The surface that this nanobody covers on its target, a TIGR03067 domain-containing protein from Paludibacter, is a patch of β-strands rich in methionine, phenylalanine and other hydrophobic residues. The adjoining loops add prolines, glycines and the amide side chains of glutamine and asparagine, so the site offers both nonpolar contact and hydrogen bonds.

Target sequence: MKTLASVAFMLLFALQAYAGKVDGTWKATFGAPDGGQGMEMTFKFATDGDKVTGSIATPQGDMPISNGKITETGFTFEIDFNGTTMKNTGTFKDDDTITLKAEGMPAPDGQDNPGLVLKRQK

Starting nanobody sequence: QVQLQESGGGLVQPGGSLRLSCIASGRTDIIFAMGWFRQVPGKERTFVSGIGWIGGSTYYVNSVKGRFTISRDRAKNTVYLQMNSLKPEDTAVYYCAAFVNIYPFRYWGQGTQVTVSS

Predicted starting complex, target first:
């Protein structure tokens, strides 16, 4: 009895904690220590209830996300590329920092998977 | 899942040129971009240049702009780095790297030595 109510309460708490935080534009950049142009990805996320929608601007082009949703620990979403569906999990380090990890993309042997760090763009 | 192999390094005089190549194999269907990094002993690898795989957008650090040109041949799964007007400061091991899915540079080659010396 209390286990089902406790799970529902924790899911509602997670939704309230994460839904508004995920909204916005987020950027990951790499390789510009001297002020040159680096490679970047821009993630745009929006929430509608427990659903997450948006798109990713990559060096490959703009890609919509699918099946996005809020979870107890953050959010998940999928991208489709060349006939492959890739599932991704996002967690918050703070209000302005997300770590993404892709499923089905194992880390190199013996290494941790640190994920992709996104920073909120003003 | 992606294997990368560089070639084309060597010894060259200042002002000279080299062309690096990197062939990708394995799950090349998931490559979003390719890039080149370089490493001087005792320092971290640093980004040099990158190219988007489908759209072909190019990226360079300021220290190599106008001297280095990145290109790719998708039919051969190969990325190239044409290095002109080489300076002693360009001496390093050059690594090819693949930007796969959401991971900016997950897979790496073994490196090729470039030495610029009189």
């Amino acid at each position: 009895m209390k286990t089902l109510a406790s799970v529902a309460f924790m899911l509602l708490f997670a939704l309230q904690a994460y839904a508004g935080k995920v909204d916005g534009t987020w950027k990951a950049t790499f390789g510009a220590p001297d002020g040159g142009q680096g490679m970047e990805m821009t993630f745009k996320f929006a929430t509608d209830g427990d659903k997450v929608t948006g798109s990713i601007a990559t060096p490959q082009g703009d890609m919509p996300i699918s099946n996005g949703k809020i979870t107890e620990t953050g959010f998940t979403f999928e991208i489709d590329f060349n006939g492959t569906t890739m599932k991704n999990t996002g967690t918050f380090k703070d209000d302005d920092t997300i770590t993404l990890k892709a499923e089905g993309m194992p880390a190199p042997d013996g290494q941790d998977n640190p994920g992709l760090v996104l920073k909120r763009q003003k | 899942q992606v294997q990368l192999q560089e070639s084309g390094g060597g010894l060259v005089q200042p002002g000279g040129s080299l062309r690096l190549s990197c062939i990708a194999s394995g799950r090349t269907d998931i490559i979003f971009a390719m890039g080149w990094f370089r490493q001087v002993p005792g320092k971290e690898r640093t980004f040099v240049s990158g190219i988007g795989w489908i759209g072909g957008s190019t990226y360079y650090v300021n220290s190599v702009k106008g001297r280095f040109t990145i290109s790719r041949d998708r039919a051969k799964n190969t990325v190239y780095l044409q290095m002109n007007s080489l300076k002693p400061e360009d001496t390093a091991v050059y690594y090819c790297a693949a930007f796969v899915n959401i991971y900016p540079f997950r897979y790496w080659g073994q490196g090729t030595q470039v030495t610029v010396s009189s």

All structures and binding outcomes here are computer predictions, not measurements. Residues are numbered sequentially along each chain, without an antibody numbering scheme. Each variant makes one substitution in the incumbent, the best design so far, and only an improvement is carried forward.

We begin in the binder's CDR3 with p.Tyr107His, where the tyrosine rests against target Met105. The substitution is predicted to leave the stability of the complex about unchanged. Histidine only grazes target Met105 and Pro108, which suggests that the tyrosine's closer contact contributes little.

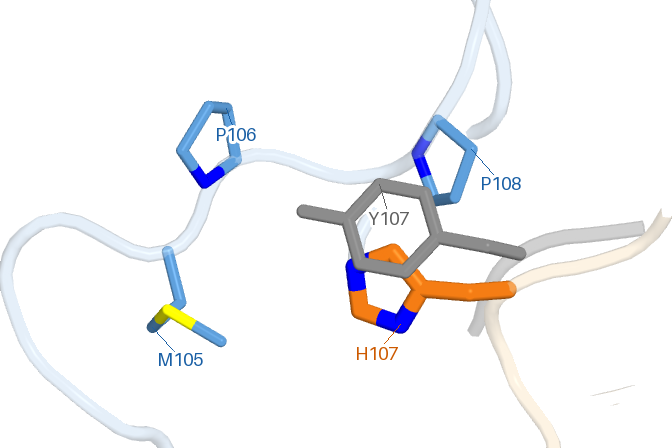
The site of p.Tyr107His, with the old side chain in gray, the new one in orange, and target Met105, Pro106 and Pro108 in blue. Dashes in these pictures mark polar contacts in a single prediction; the text goes by what most predictions agree on, which may be fewer bonds.

In CDR2, p.Gly52Phe puts a large ring on a glycine that just brushes target Pro59. Carrying it, the binder is expected to bind like the incumbent. The ring meets target Met39, Pro59 and Gln60, but binder Phe99 loses target Met41 and Pro59. Gains and losses may cancel, and the starting design stays.

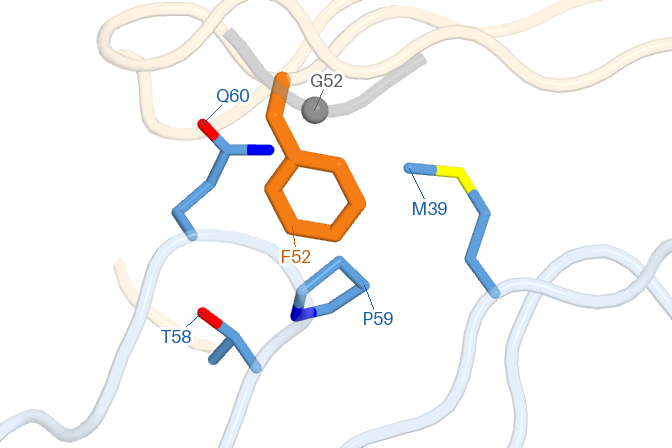
The substitution p.Gly52Phe beside target Met39, Thr58, Pro59 and Gln60.

Also in CDR2, p.Ser57Ile replaces a serine with no steady target contact. The prediction is a large improvement, and this variant becomes the incumbent. Isoleucine lies against target Pro59, and the pose shifts: binder Phe32 gains Pro59 and a backbone hydrogen bond to target Gln60, while binder Phe99 leaves target Met41 and Pro59. Covering the nonpolar proline ring probably helps, though the rearrangement may matter too.

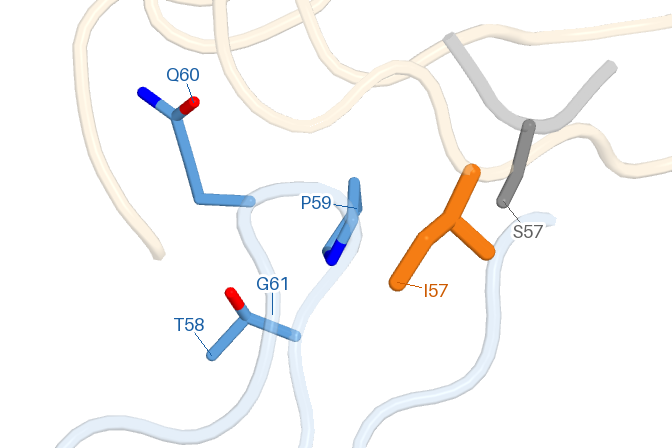
The substitution p.Ser57Ile beside target Thr58, Pro59, Gln60 and Gly61.

The substitution p.Ile54Ser alters a CDR2 residue whose backbone hydrogen-bonds to target Gln60. The modelled complex is about as stable as before, so isoleucine stays. Serine keeps that bond and adds one from its side chain, while binder Gly55 loses its own bond to Gln60. This looks like an exchange with no net gain.

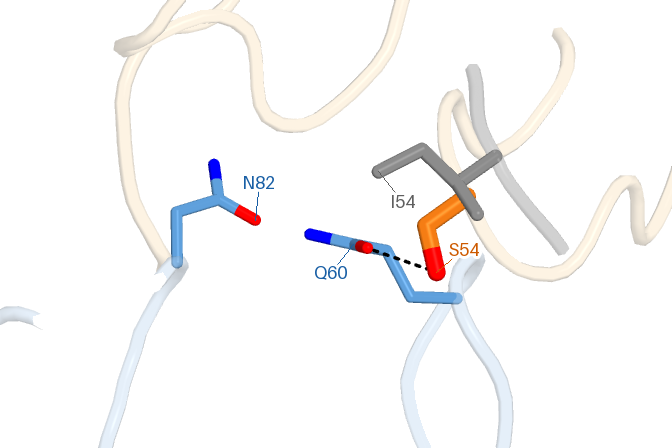
The substitution p.Ile54Ser with target Gln60 and Asn82.

In CDR1, p.Phe32Thr removes a ring that touches target Thr58, Pro59, Gln60, Met63 and Phe81, at a position whose backbone also bonds to Gln60. With threonine, the binder is predicted to bind worse than the incumbent. Only the Phe81 contact survives, the pose shifts, and binder Ile57 comes off target Pro59. A small polar side chain probably cannot span this hydrophobic patch.

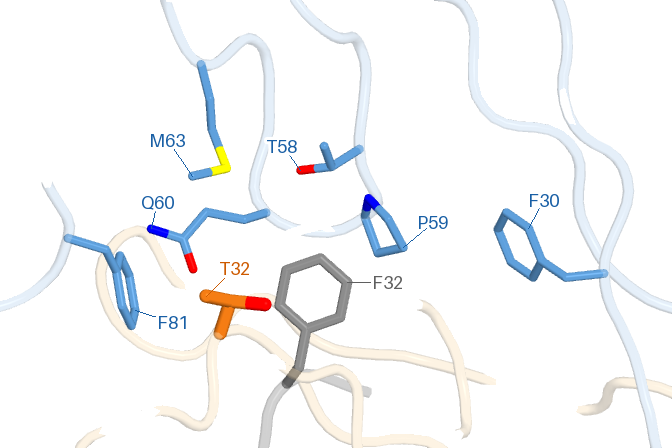
The substitution p.Phe32Thr among target Phe30, Thr58, Pro59, Gln60, Met63 and Phe81.

With p.Phe32Leu, the same ring, reaching from target Pro59 to Phe81, gives way to an aliphatic side chain. The computed result is a large impairment. Leucine retains target Met63 and Phe81, but again the pose moves and binder Ile57 loses Pro59. Hydrophobicity alone seems no substitute for the ring's size and shape. The contacts do not explain why leucine fares worse than threonine.

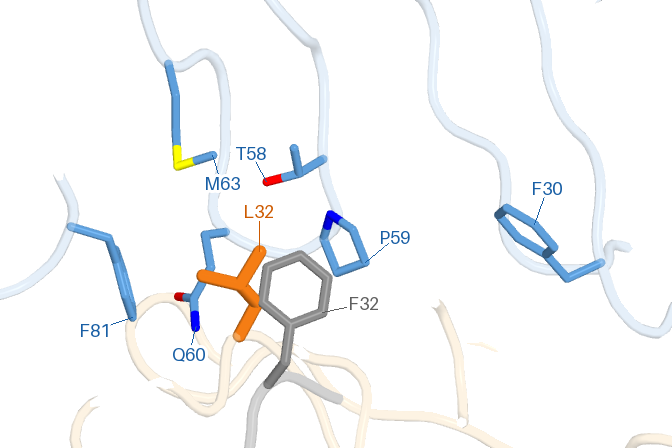
The substitution p.Phe32Leu among target Phe30, Thr58, Pro59, Gln60, Met63 and Phe81.

In CDR3, p.Pro104Gly replaces a proline in faint contact with target Phe30, Pro114, Gly115 and Leu116. It is predicted to stabilize the complex, and joins p.Ser57Ile in the incumbent. Glycine itself only skims target Phe30 and Gln111, but binder Tyr103 gains contact with target Asn88, and binder Tyr59 with target Glu40. Proline restricts the backbone, so glycine may let the loop settle more comfortably.

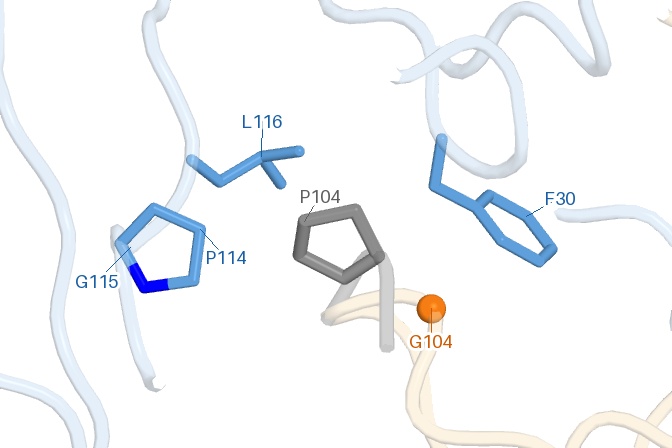
The substitution p.Pro104Gly near target Phe30, Pro114, Gly115 and Leu116.

Next door, p.Tyr103Ser changes a tyrosine that contacts target Met86, Asn88, Leu100, Lys101, Ala102, Gly115 and Leu116, and hydrogen-bonds to Asn88 and the Ala102 backbone. This variant is expected to bind less well than the incumbent. Serine holds only Lys101 and a bond to the Ala102 backbone. It supplies a hydroxyl, but presumably leaves bare the surface that the ring covers.

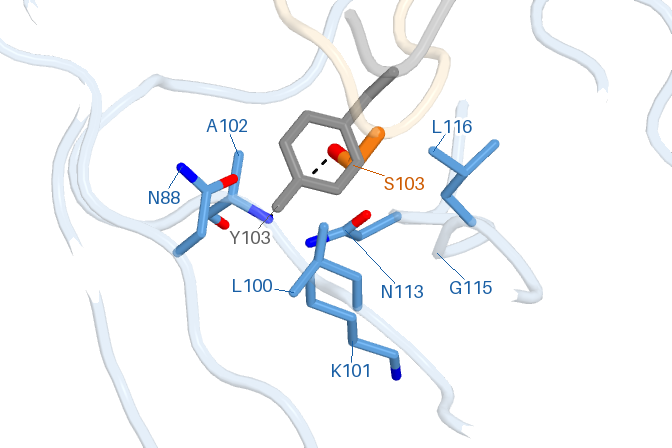
The substitution p.Tyr103Ser with target Asn88, Leu100, Lys101, Ala102, Gly115 and Leu116.

In CDR1, p.Asp29Gln removes the charge from a residue that bonds through its backbone to target Asn82. The prediction is a probable wash. Glutamine makes the same bond, consistent with an interaction that depends little on the side chain.

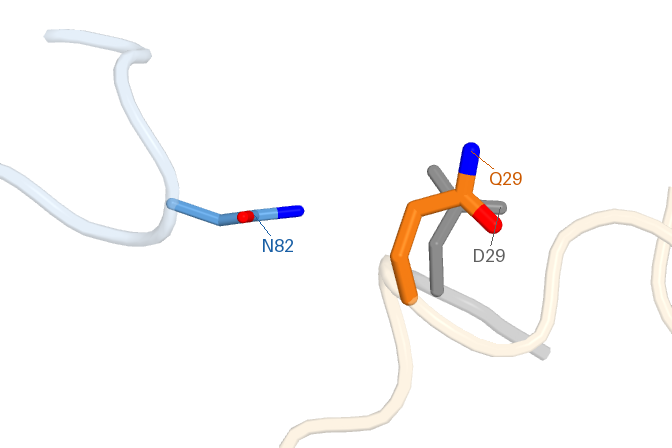
The substitution p.Asp29Gln beside target Asn82.

At the start of CDR2, p.Gly50Arg places a long, charged side chain where glycine lightly touches target Met39. Carrying it, the binder is predicted to bind far worse than the incumbent. Arginine hydrogen-bonds to the backbone of target Gln37, but binder Phe32, Phe37 and Phe47 lose target Pro59, Gly31 and Gly38, respectively. Accommodating its bulk probably costs more than the bond repays.

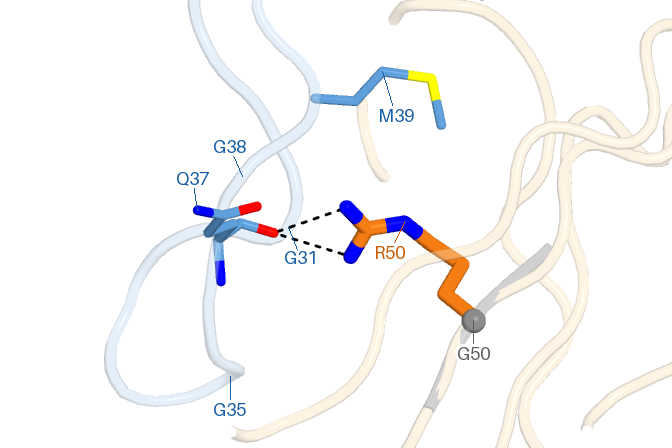
The substitution p.Gly50Arg near target Gly31, Gln37, Gly38 and Met39, with the old binder laid onto the new pose.

In CDR3, p.Phe105Leu replaces a ring that, in the incumbent, lies along target Met105, Ala107, Pro108 and Asn113. The computed stability of the complex is essentially unchanged. Leucine keeps all of these partners except Met105, so this target loop apparently does not require an aromatic neighbour.

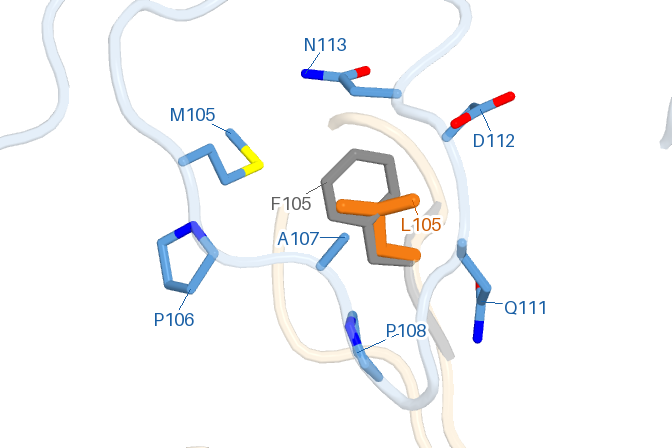
The substitution p.Phe105Leu against target Met105, Ala107, Pro108 and Asn113.

The substitution p.Phe105Tyr adds a hydroxyl to that ring, against the same target loop. The binder's predicted affinity is about that of the incumbent, and phenylalanine stays. Tyrosine preserves the contacts and adds a hydrogen bond to target Asn113. Such a bond may gain little because both partners must give up bonds to water.

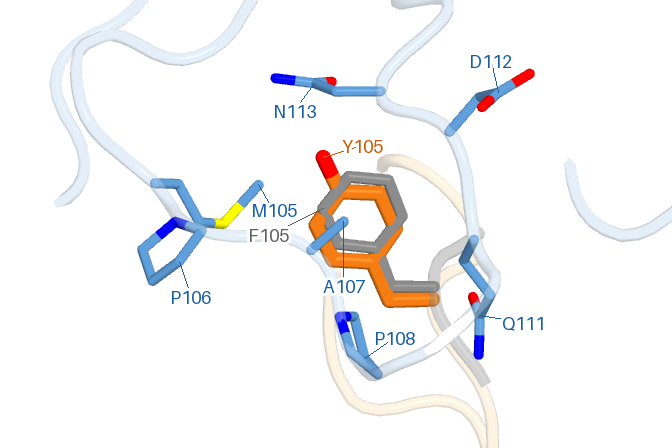
The substitution p.Phe105Tyr against target Met105, Ala107, Pro108 and Asn113.

Back in CDR2, p.Ile57Val removes one carbon from the side chain resting on target Pro59. The modelled effect is roughly neutral, and isoleucine is retained. Valine still reaches Pro59, and binder Ala33 now touches it too. Either branched hydrophobic residue seems able to supply the contact that serine lacks.

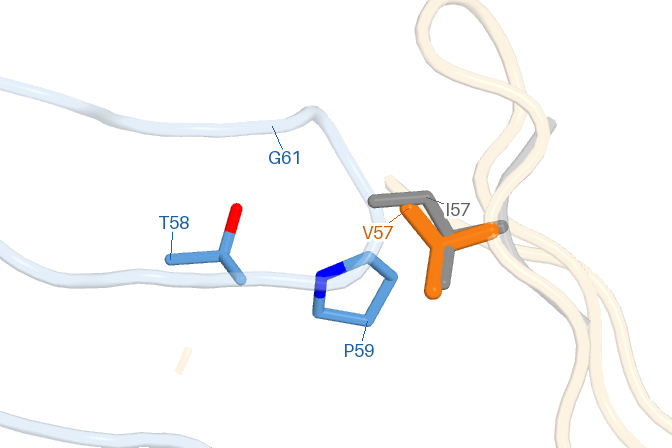
The substitution p.Ile57Val beside target Thr58, Pro59 and Gly61.

With p.Ile54Gln we revisit the isoleucine that leans on target Gln60 and bonds to it through the backbone. The complex is predicted to be about equally stable. Glutamine maintains both interactions. Taken with the serine variant, this suggests that the backbone matters more here than the side chain.

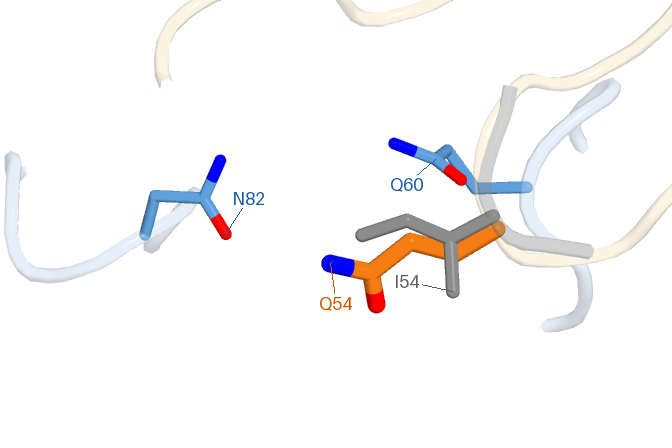
The substitution p.Ile54Gln with target Gln60 and Asn82.

The substitution p.Gly50Ala adds a methyl group to the glycine that brushes target Met39. With alanine, the binder is expected to bind worse than the incumbent. Contact with Met39 becomes firmer, but binder Asn62 loses a hydrogen bond to target Gln37. Since both alanine and arginine are disfavoured, the larger more so, this position probably has little room for a side chain.

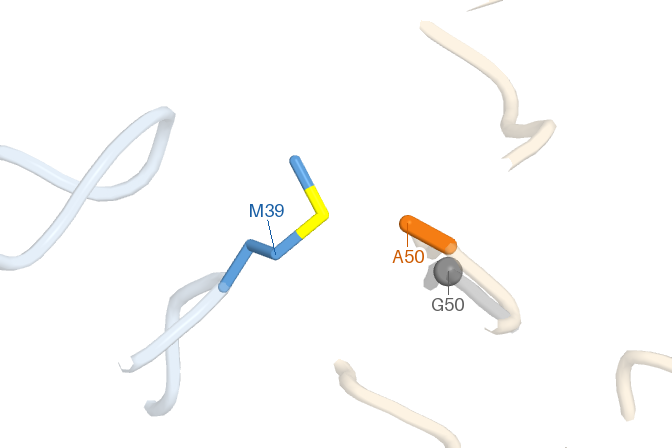
The substitution p.Gly50Ala beside target Met39.

Further along CDR2, p.Tyr59Leu replaces a tyrosine lying across target Met39, Glu40 and Pro59. The prediction is a large impairment. Leucine touches only Met39, and binder Asn62 loses both its hydrogen bonding and its close contact with target Gln37. The longer, flat tyrosine probably bridges the target's strand and loop, and may help hold the nearby framework in place.

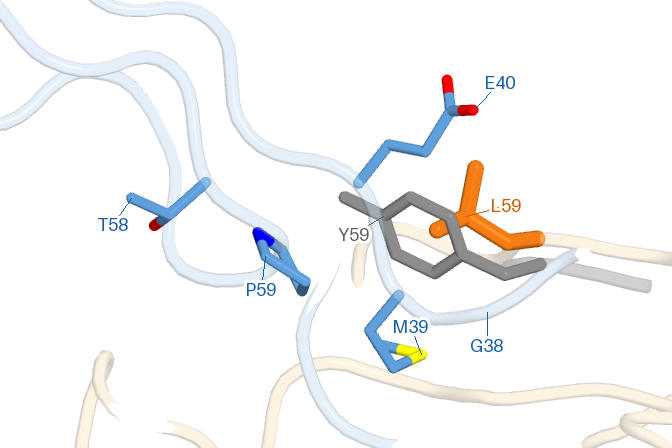
The substitution p.Tyr59Leu with target Gly38, Met39, Glu40, Thr58 and Pro59.

The best design overall carries p.Ser57Ile and p.Pro104Gly. It is predicted to bind far better than the starting nanobody, and its interface is modelled with confidence.

Final nanobody sequence: QVQLQESGGGLVQPGGSLRLSCIASGRTDIIFAMGWFRQVPGKERTFVSGIGWIGGITYYVNSVKGRFTISRDRAKNTVYLQMNSLKPEDTAVYYCAAFVNIYGFRYWGQGTQVTVSS

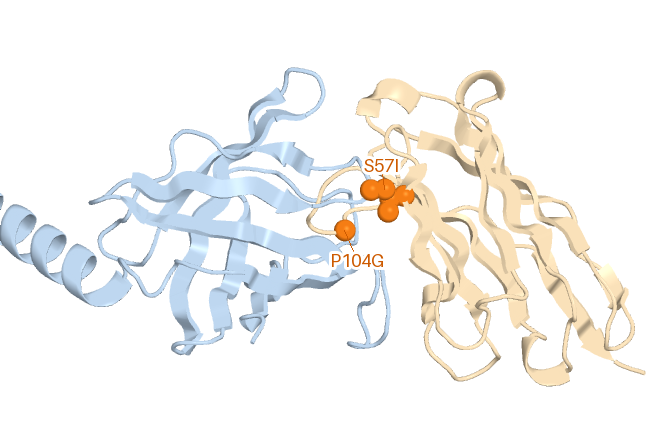
The whole final complex, with the target in pale blue, the binder in pale orange, and the sites of p.Ser57Ile and p.Pro104Gly as orange spheres.

For this target, the predictions favour an interface carried by aromatic binder residues: Phe32 between target Pro59, Met63 and Phe81; Tyr59 across target Met39, Glu40 and Pro59; and Tyr103 on the strands around target Asn88 and Leu100. They also favour a branched hydrophobic residue, isoleucine or valine, at binder position 57 against target Pro59, and glycine over proline at binder position 104.

Binder positions 29 and 54 bond through their backbones and accept the replacements tried. Binder positions 52, 105 and 107 are tolerant too, and an added contact or hydrogen bond is no guarantee of better predicted binding. The changes to avoid are trading the rings at binder positions 32, 59 or 103 for smaller side chains, and adding bulk at binder Gly50, where even a methyl group is predicted to weaken the complex.